Designing a minibinder against the putative mRNA interferase YoeB

A tryptophan in a surface loop, with a tyrosine beside it, marks the site studied here on YoeB, a putative mRNA interferase from Bacteroidota. All structures are models, so every effect on binding is an estimate that no experiment has tested.

The target sequence is: MTYNIFVSPIAENDIIRHKKDGQVKIVKKIDQLFSDIENNPFKGIGKPEQLNWYKLSRDSLEMWSRRIDKKHRLIYEVNRESGMVKILSAYGHYDDK

The starting binder, a 71-residue helical miniprotein, is: MSYEDLSPEGKEIVDKLAELRREFGFQETVDRAQDIVEQSNEKSAEEMEEIASEAFRVFIEIAEEEEEEEQ

Initially, the binder's second helix faces the target's Arg73, Ile75 and the stretch from Leu88 to Tyr94. Its third helix runs from the target's Trp53 and Tyr54, past Lys86, to Pro9 and Ile10. Each round makes its changes, always in the binder, on the best design so far, the incumbent, and is judged against it.

1. Q27M + R57M is predicted to weaken binding. The binder's Gln27, in the second helix, hydrogen-bonds to the target's Ser89 and Arg73 backbone. Methionine keeps some nonpolar contact but makes neither bond, and the binder's Asp31 also loses its bond to the target's Tyr94 backbone. Position 57, in the third helix, is peripheral before and after, so the lost polar contacts are the likelier cause.

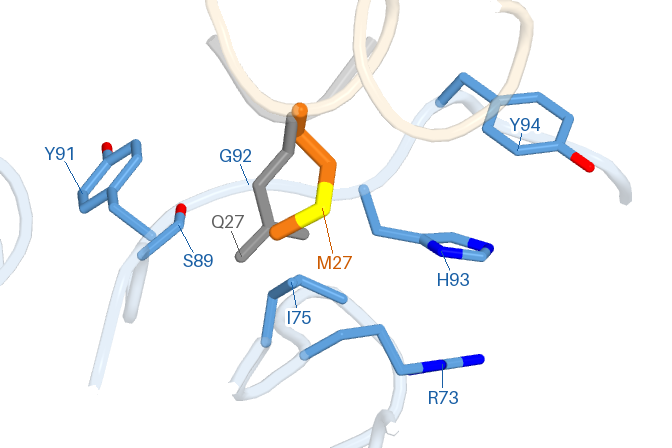
Q27M beside the target's Arg73, Ile75 and Ser89, with the old side chain gray, the new one orange and target residues blue. Dashes in these pictures mark polar contacts in a single prediction; the text follows the consensus of the predictions, so the two can differ.

2. A52G + I60M + E64R leaves the binder far less likely to bind, by the model. No reliable placement emerges. In the incumbent, these third-helix residues meet the target's Tyr54, Leu88 and Lys86, respectively. Arginine would replace the Glu64 salt bridge with a like charge facing that lysine, and glycine may loosen the helix.

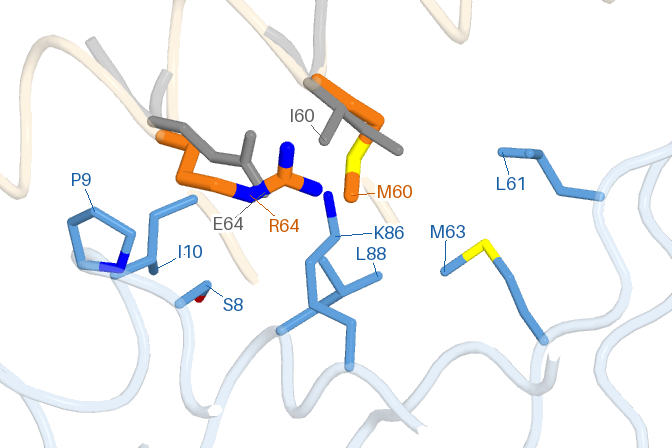
E64R and I60M, overlaid on the earlier design's pose, near the target's Lys86 and Leu88.

3. A33F + A45P + I51A is predicted to be advantageous and becomes the incumbent. Ala33, in the binder's second helix, has no lasting contact, whereas phenylalanine reaches the target's Trp53, a natural partner for an aromatic ring. Positions 45 and 51 stay off the interface. The binder's Val30, Ser53 and Glu54 also engage the target's Ile75, Trp53 backbone and Arg58, respectively. The new ring is a plausible contributor, though its effect is not isolated.

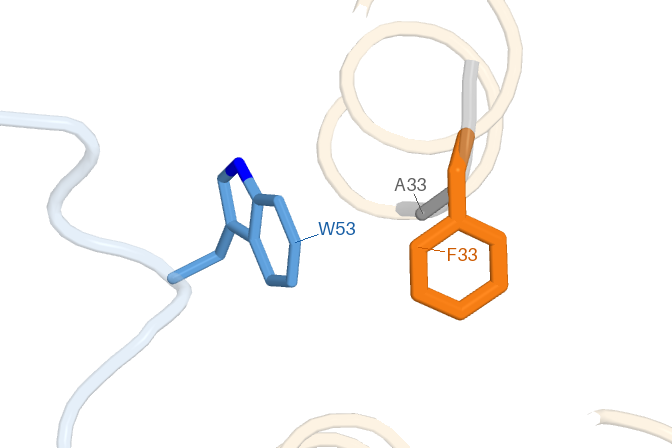
A33F beside the target's Trp53.

4. R57H + E67A has essentially no predicted effect on binding, and the incumbent stays. The binder's Arg57 now forms a salt bridge with the target's Asp59, which histidine gives up. Near the end of the third helix, Ala67 preserves the glutamate's contacts with the target's Pro9 and Ile10 and bonds to Asn13 through its own backbone. Both long side chains seem dispensable, unless opposing effects cancel.

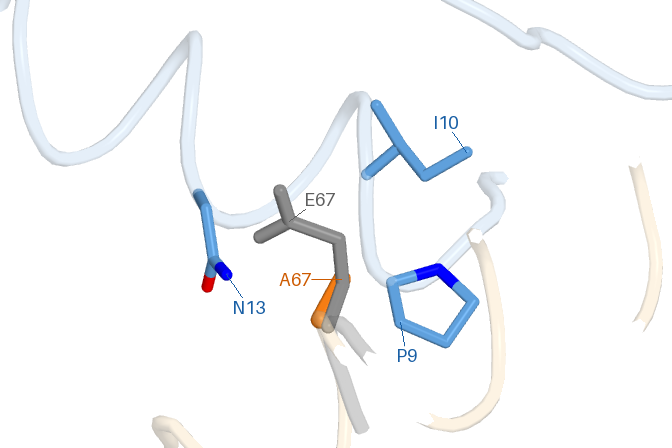
E67A with the target's Pro9, Ile10 and Asn13.

5. F26N + V37Y + E68I is predicted to be severely damaging. The model cannot settle on a bound arrangement. In the incumbent, Phe26 covers the target's Ile10, Leu88 and Ser89, a largely nonpolar patch that a small amide would fill poorly. Tyrosine at 37 may crowd the target's Trp53, and Ile68 puts a branched side chain where glutamate meets the target's Pro9.

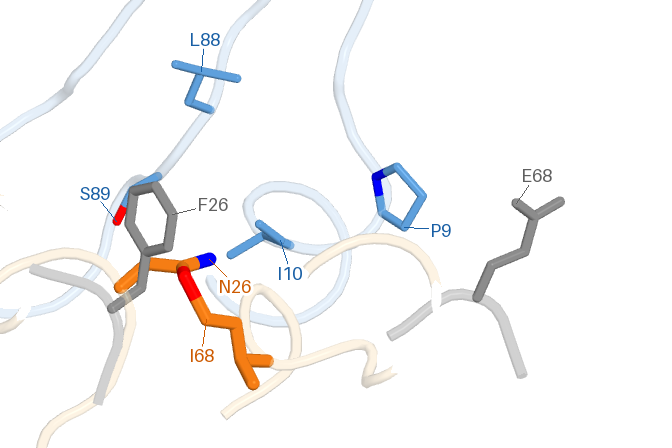
F26N and E68I, overlaid on the earlier design's pose, near the target's Pro9, Ile10 and Leu88.

6. Q27N + R57M + E67Q makes the binder less likely to bind, by the model. Asn27 still hydrogen-bonds well, even adding the target's Tyr91 and Gly92 backbones, but the shorter side chain lies against less of the surface. Met57 forfeits the bridge to the target's Asp59, and Gln67 touches the target's Asn13 without bonding. Since round 4 tolerates losing that bridge, poorer fit at 27 or the missing bond at 67 seems more relevant.

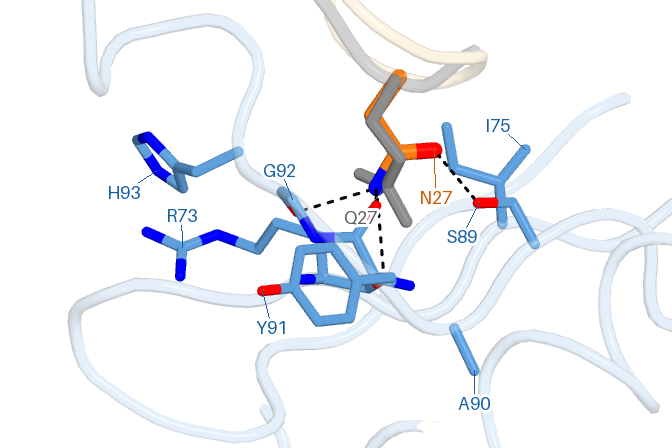
Q27N among the target's Arg73, Ser89, Tyr91 and Gly92.

7. With F26Y + E68V, binding is predicted to weaken. Tyr26 retains the contacts with the target's Ile10, Leu88 and Ser89, and Val68 still meets its Pro9, so the direct contacts explain little. The added hydroxyl may sit awkwardly in a nonpolar patch, as the adjacent binder Gln27 loses some packing, and valine is a poor helix former.

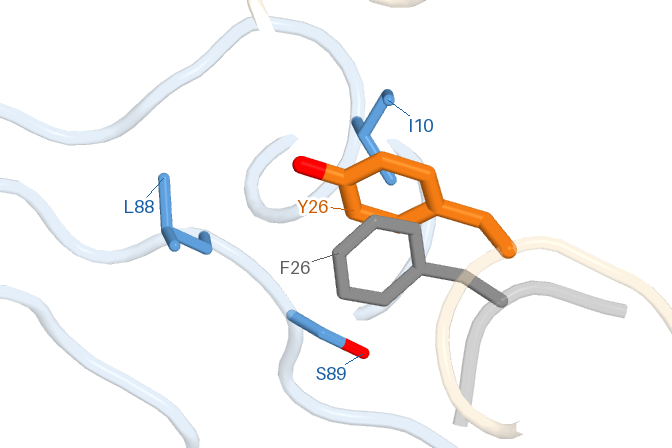
F26Y against the target's Ile10, Leu88 and Ser89.

8. F56K + E64D + E68M is predicted to weaken binding greatly. The binder shifts position. Its Phe56, in the third helix, spans the target's Trp53, Tyr54 and Met63, and lysine keeps only the tryptophan while pairing with Asp59. Asp64 retains the bridge to the target's Lys86 but leaves Ser8 and Ile10, while Met68 stays at Pro9. The salt bridges apparently cannot make up for the lost packing.

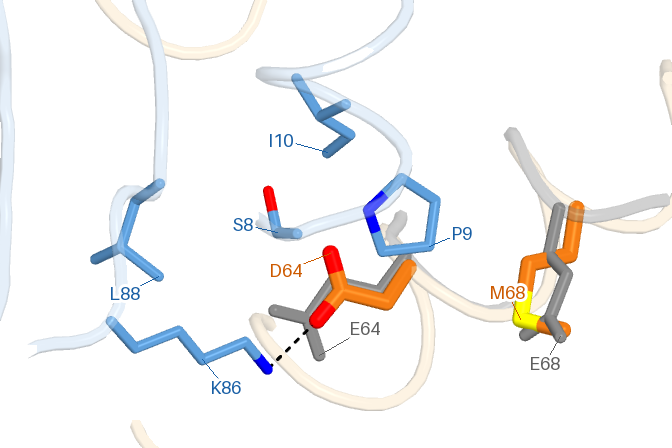
E64D and E68M near the target's Pro9, Ile10 and Lys86.

9. For E49V + R57I, the predicted damage is large. Val49, in the loop before the third helix, trades a glancing contact with the target's Trp53 for one with its Ser57. Ile57 disengages from the target's Leu56 and Asp59, and the binder's Glu54 loses its bridge to the target's Arg58. Because histidine is tolerated at 57, this wider loosening is a better explanation than the missing arginine alone.

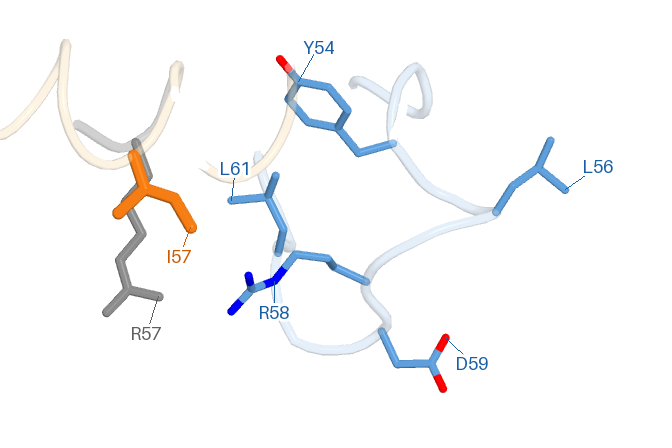
R57I near the target's Leu56, Arg58 and Asp59.

10. By the model, E28M + Q71N makes binding less likely. Met28, in the second helix, gains contact with the target's Tyr94, where glutamate only grazes His93. At the binder's C-terminus, Gln71 hydrogen-bonds to the target's Glu12 and Asn13, but asparagine reaches only Asn13. That shortfall, together with lost contacts at the binder's Val30 and Ser53, may outweigh the gain.

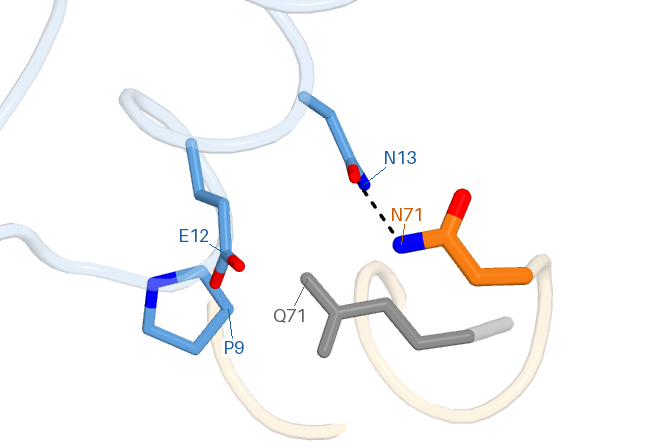
Q71N beside the target's Glu12 and Asn13.

11. E28Y + A63V + E68D is predicted to be strongly damaging. Tyr28 merely brushes the target's Tyr94, and Asp68 keeps the contact with its Pro9. Val63, in the third helix, meets the target's Ile10 more fully than alanine does, yet the binder shifts and its Val30 leaves the target's Ile75. The branched residue may act as a wedge, although the contacts do not settle the cause.

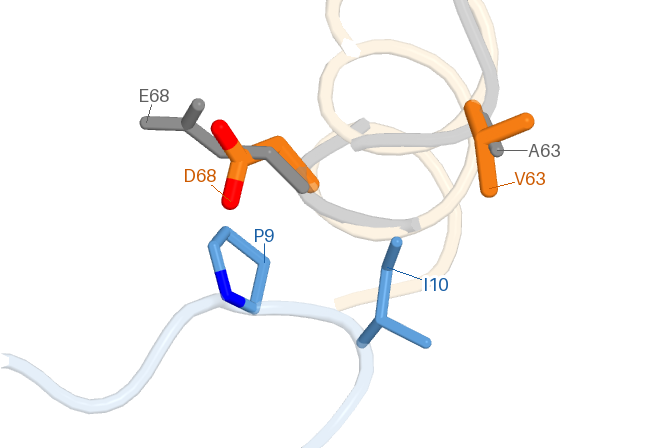
E68D and A63V near the target's Pro9 and Ile10.

12. F24D + N41T + E67A is predicted to strengthen binding, and all three changes are carried forward. Positions 24 and 41, in the first and second helices, make no lasting target contact, and Ala67 behaves as in round 4. The binder resettles, its Gln27 bonding to the target's Gly92 backbone and its Phe56 reaching the target's Leu61. As E67A brings no net gain alongside R57H, an indirect effect of the other changes is possible.

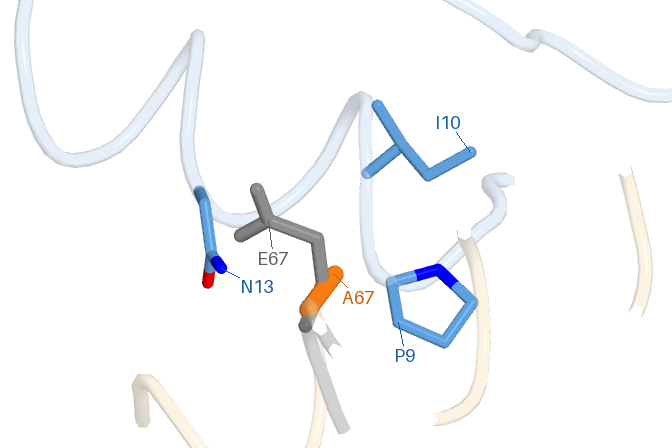
E67A alongside the target's Pro9, Ile10 and Asn13.

13. R21F + Q34P makes the binder more likely to bind, by the model, and gives the new incumbent. In the first helix, Phe21 rests against the target's Ile10, a nonpolar side chain that arginine only skims. Pro34 abandons the glutamine's contacts with the target's Trp53 and Tyr54 and may reshape the second helix. The binder shifts, its Gln27 gaining a bond to the target's His93 backbone and its Glu50 meeting the target's Lys55 and Leu56. Either change could be responsible.

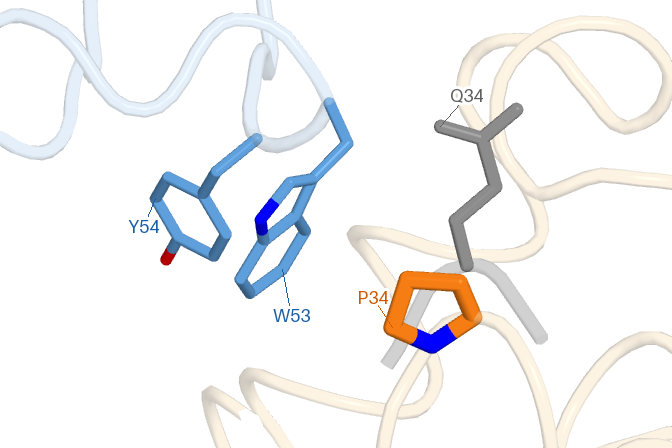
Q34P near the target's Trp53 and Tyr54.

14. F26H + Q27L + F56Y is predicted to weaken binding sharply. No dependable complex is obtained, so any explanation rests on the incumbent. Leucine cannot supply Gln27's bonds to the target's Ser89 and the backbones of Arg73, Gly92 and His93. Histidine and tyrosine remain aromatic but bring polar groups toward the target's Leu88 and Met63, respectively.

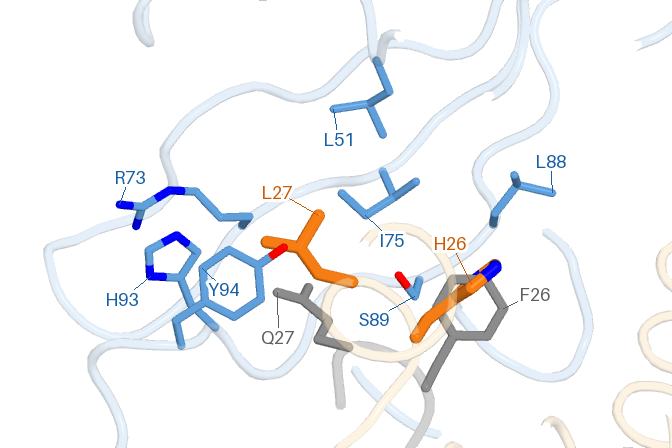
Q27L and F26H among the target's Arg73, Ile75, Leu88 and His93.

15. After A63G + Q71M, the model finds binding much less likely. Gly63 all but loses the contact that alanine now makes with the target's Ile10, and the binder's Phe26 leaves that residue too. Met71 touches the target's Pro9 instead of bonding to Glu12 and Asn13. Together with round 11, this suggests that alanine is well sized for position 63, though neither round isolates it.

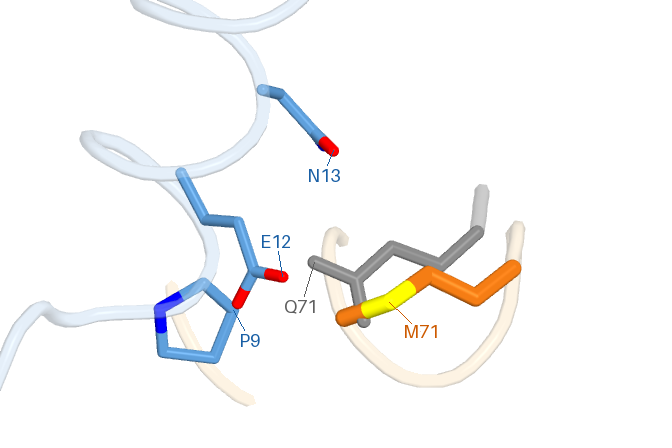
Q71M near the target's Pro9, Glu12 and Asn13.

16. S53Y + E64L is predicted to be very damaging. The binder's small Ser53 hydrogen-bonds to the backbones of the target's Trp53 and Lys55, and tyrosine loses both bonds while still touching Tyr54 and Leu56. Leu64 keeps only the target's Ile10, giving up Ser8, Pro9 and the Lys86 bridge. Added hydrophobic bulk seems a poor substitute for these polar links.

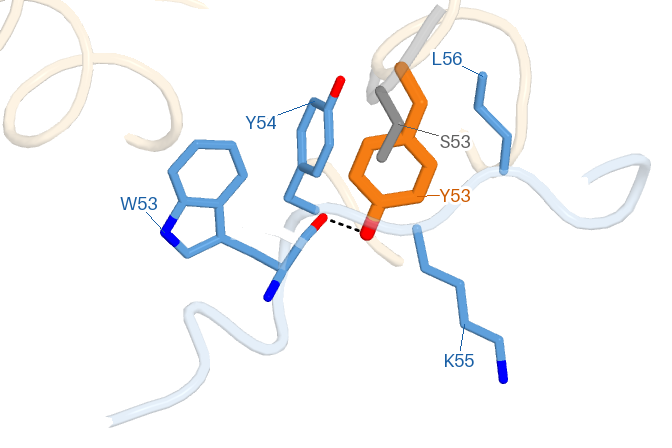
S53Y beside the target's Trp53, Tyr54, Lys55 and Leu56.

17. A large weakening of binding is predicted for Q27E + E64V. Glu27 forms a salt bridge with the target's Arg73 and keeps the His93 backbone bond, but loses glutamine's other hydrogen bonds, probably because a carboxylate cannot donate them. Val64 touches only the target's Pro9, without the Lys86 bridge, and the binder's Glu50 lets go of the target loop around Leu56.

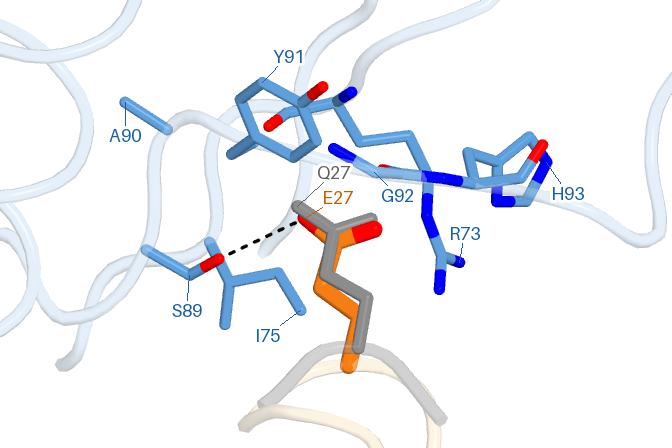
Q27E among the target's Arg73, Ser89, Gly92 and His93.

18. F21Y + Q27L + E46D is predicted to weaken binding. Tyr21 retreats from the target's Ile10, and Leu27 contacts its Ile75, Gly92 and His93 without any hydrogen bond. Asp46, in a binder loop, gains a salt bridge to the target's Lys55, while the binder's Arg57 switches from the target's Asp59 to Glu77, close to the like-charged Arg58. The new charge pairs apparently fail to offset the losses.

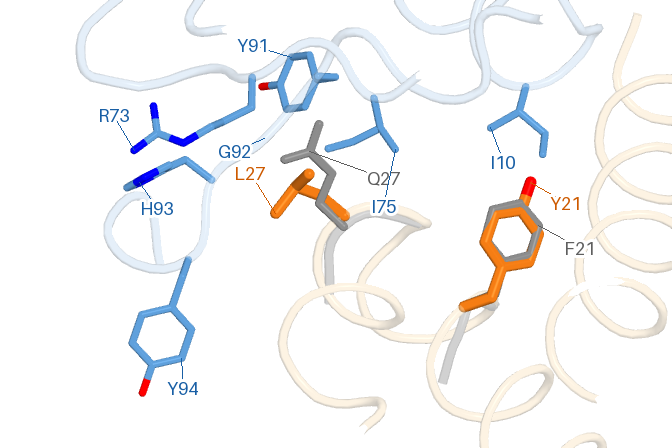
Q27L and F21Y near the target's Ile10, Ile75, Gly92 and His93.

19. F26Y + E46N + F56I makes binding far less likely, by the model. The binder's placement becomes uncertain. Glu46 is marginal to the incumbent's interface, and Tyr26 still permits a complex in round 7. Suspicion therefore falls on Ile56, which lacks a ring to span the target's Trp53, Tyr54 and Met63, or on its combination with Tyr26.

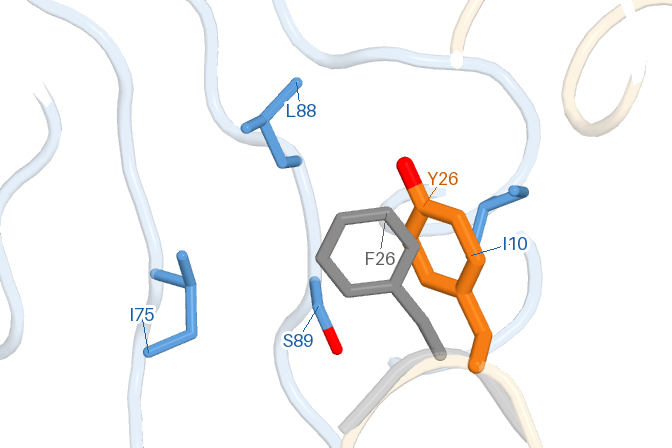
F26Y near the target's Ile10, Ile75, Leu88 and Ser89.

The best design is that of round 13, carrying R21F + F24D + A33F + Q34P + N41T + A45P + I51A + E67A. Its interface is modeled with confidence, and it is predicted to be far more likely to bind than the starting design.

Its sequence is: MSYEDLSPEGKEIVDKLAELFREDGFQETVDRFPDIVEQSTEKSPEEMEEAASEAFRVFIEIAEEEAEEEQ

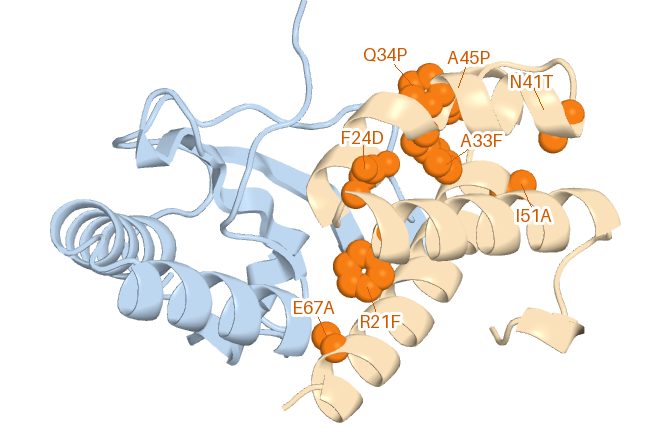
The final complex, with the target pale blue, the binder pale orange and side chains that differ from the start shown as orange spheres.

Since changes always come in groups, the preferences at single positions are inferences. The predictions favor a binder that covers two nonpolar regions with phenylalanines: positions 21 and 26 over the target's Ile10, with 26 extending to Ile75 and Leu88, and positions 33 and 56 at the target's Trp53, with 56 extending to Tyr54 and Met63. The binder's Val30 and Ile60 complete this surface, and alanine suffices at 63 and 67.

Around these regions, the predictions favor polar side chains of matching length. Glutamine at 27 bonds to the target's Ser89 and nearby backbone, glutamate at 64 pairs with its Lys86 while lying along Ser8 to Ile10, serine at 53 fits against its tryptophan loop, and glutamine at 71 reaches its Glu12 and Asn13. Every variant replacing one of these fares worse in the model, as does every variant replacing the binder's Glu68, for less evident reasons. The predictions argue against adding polar groups to the phenylalanines, shortening the glutamines or Glu64 or making them nonpolar, and accepting a new salt bridge at the cost of close packing and backbone hydrogen bonds.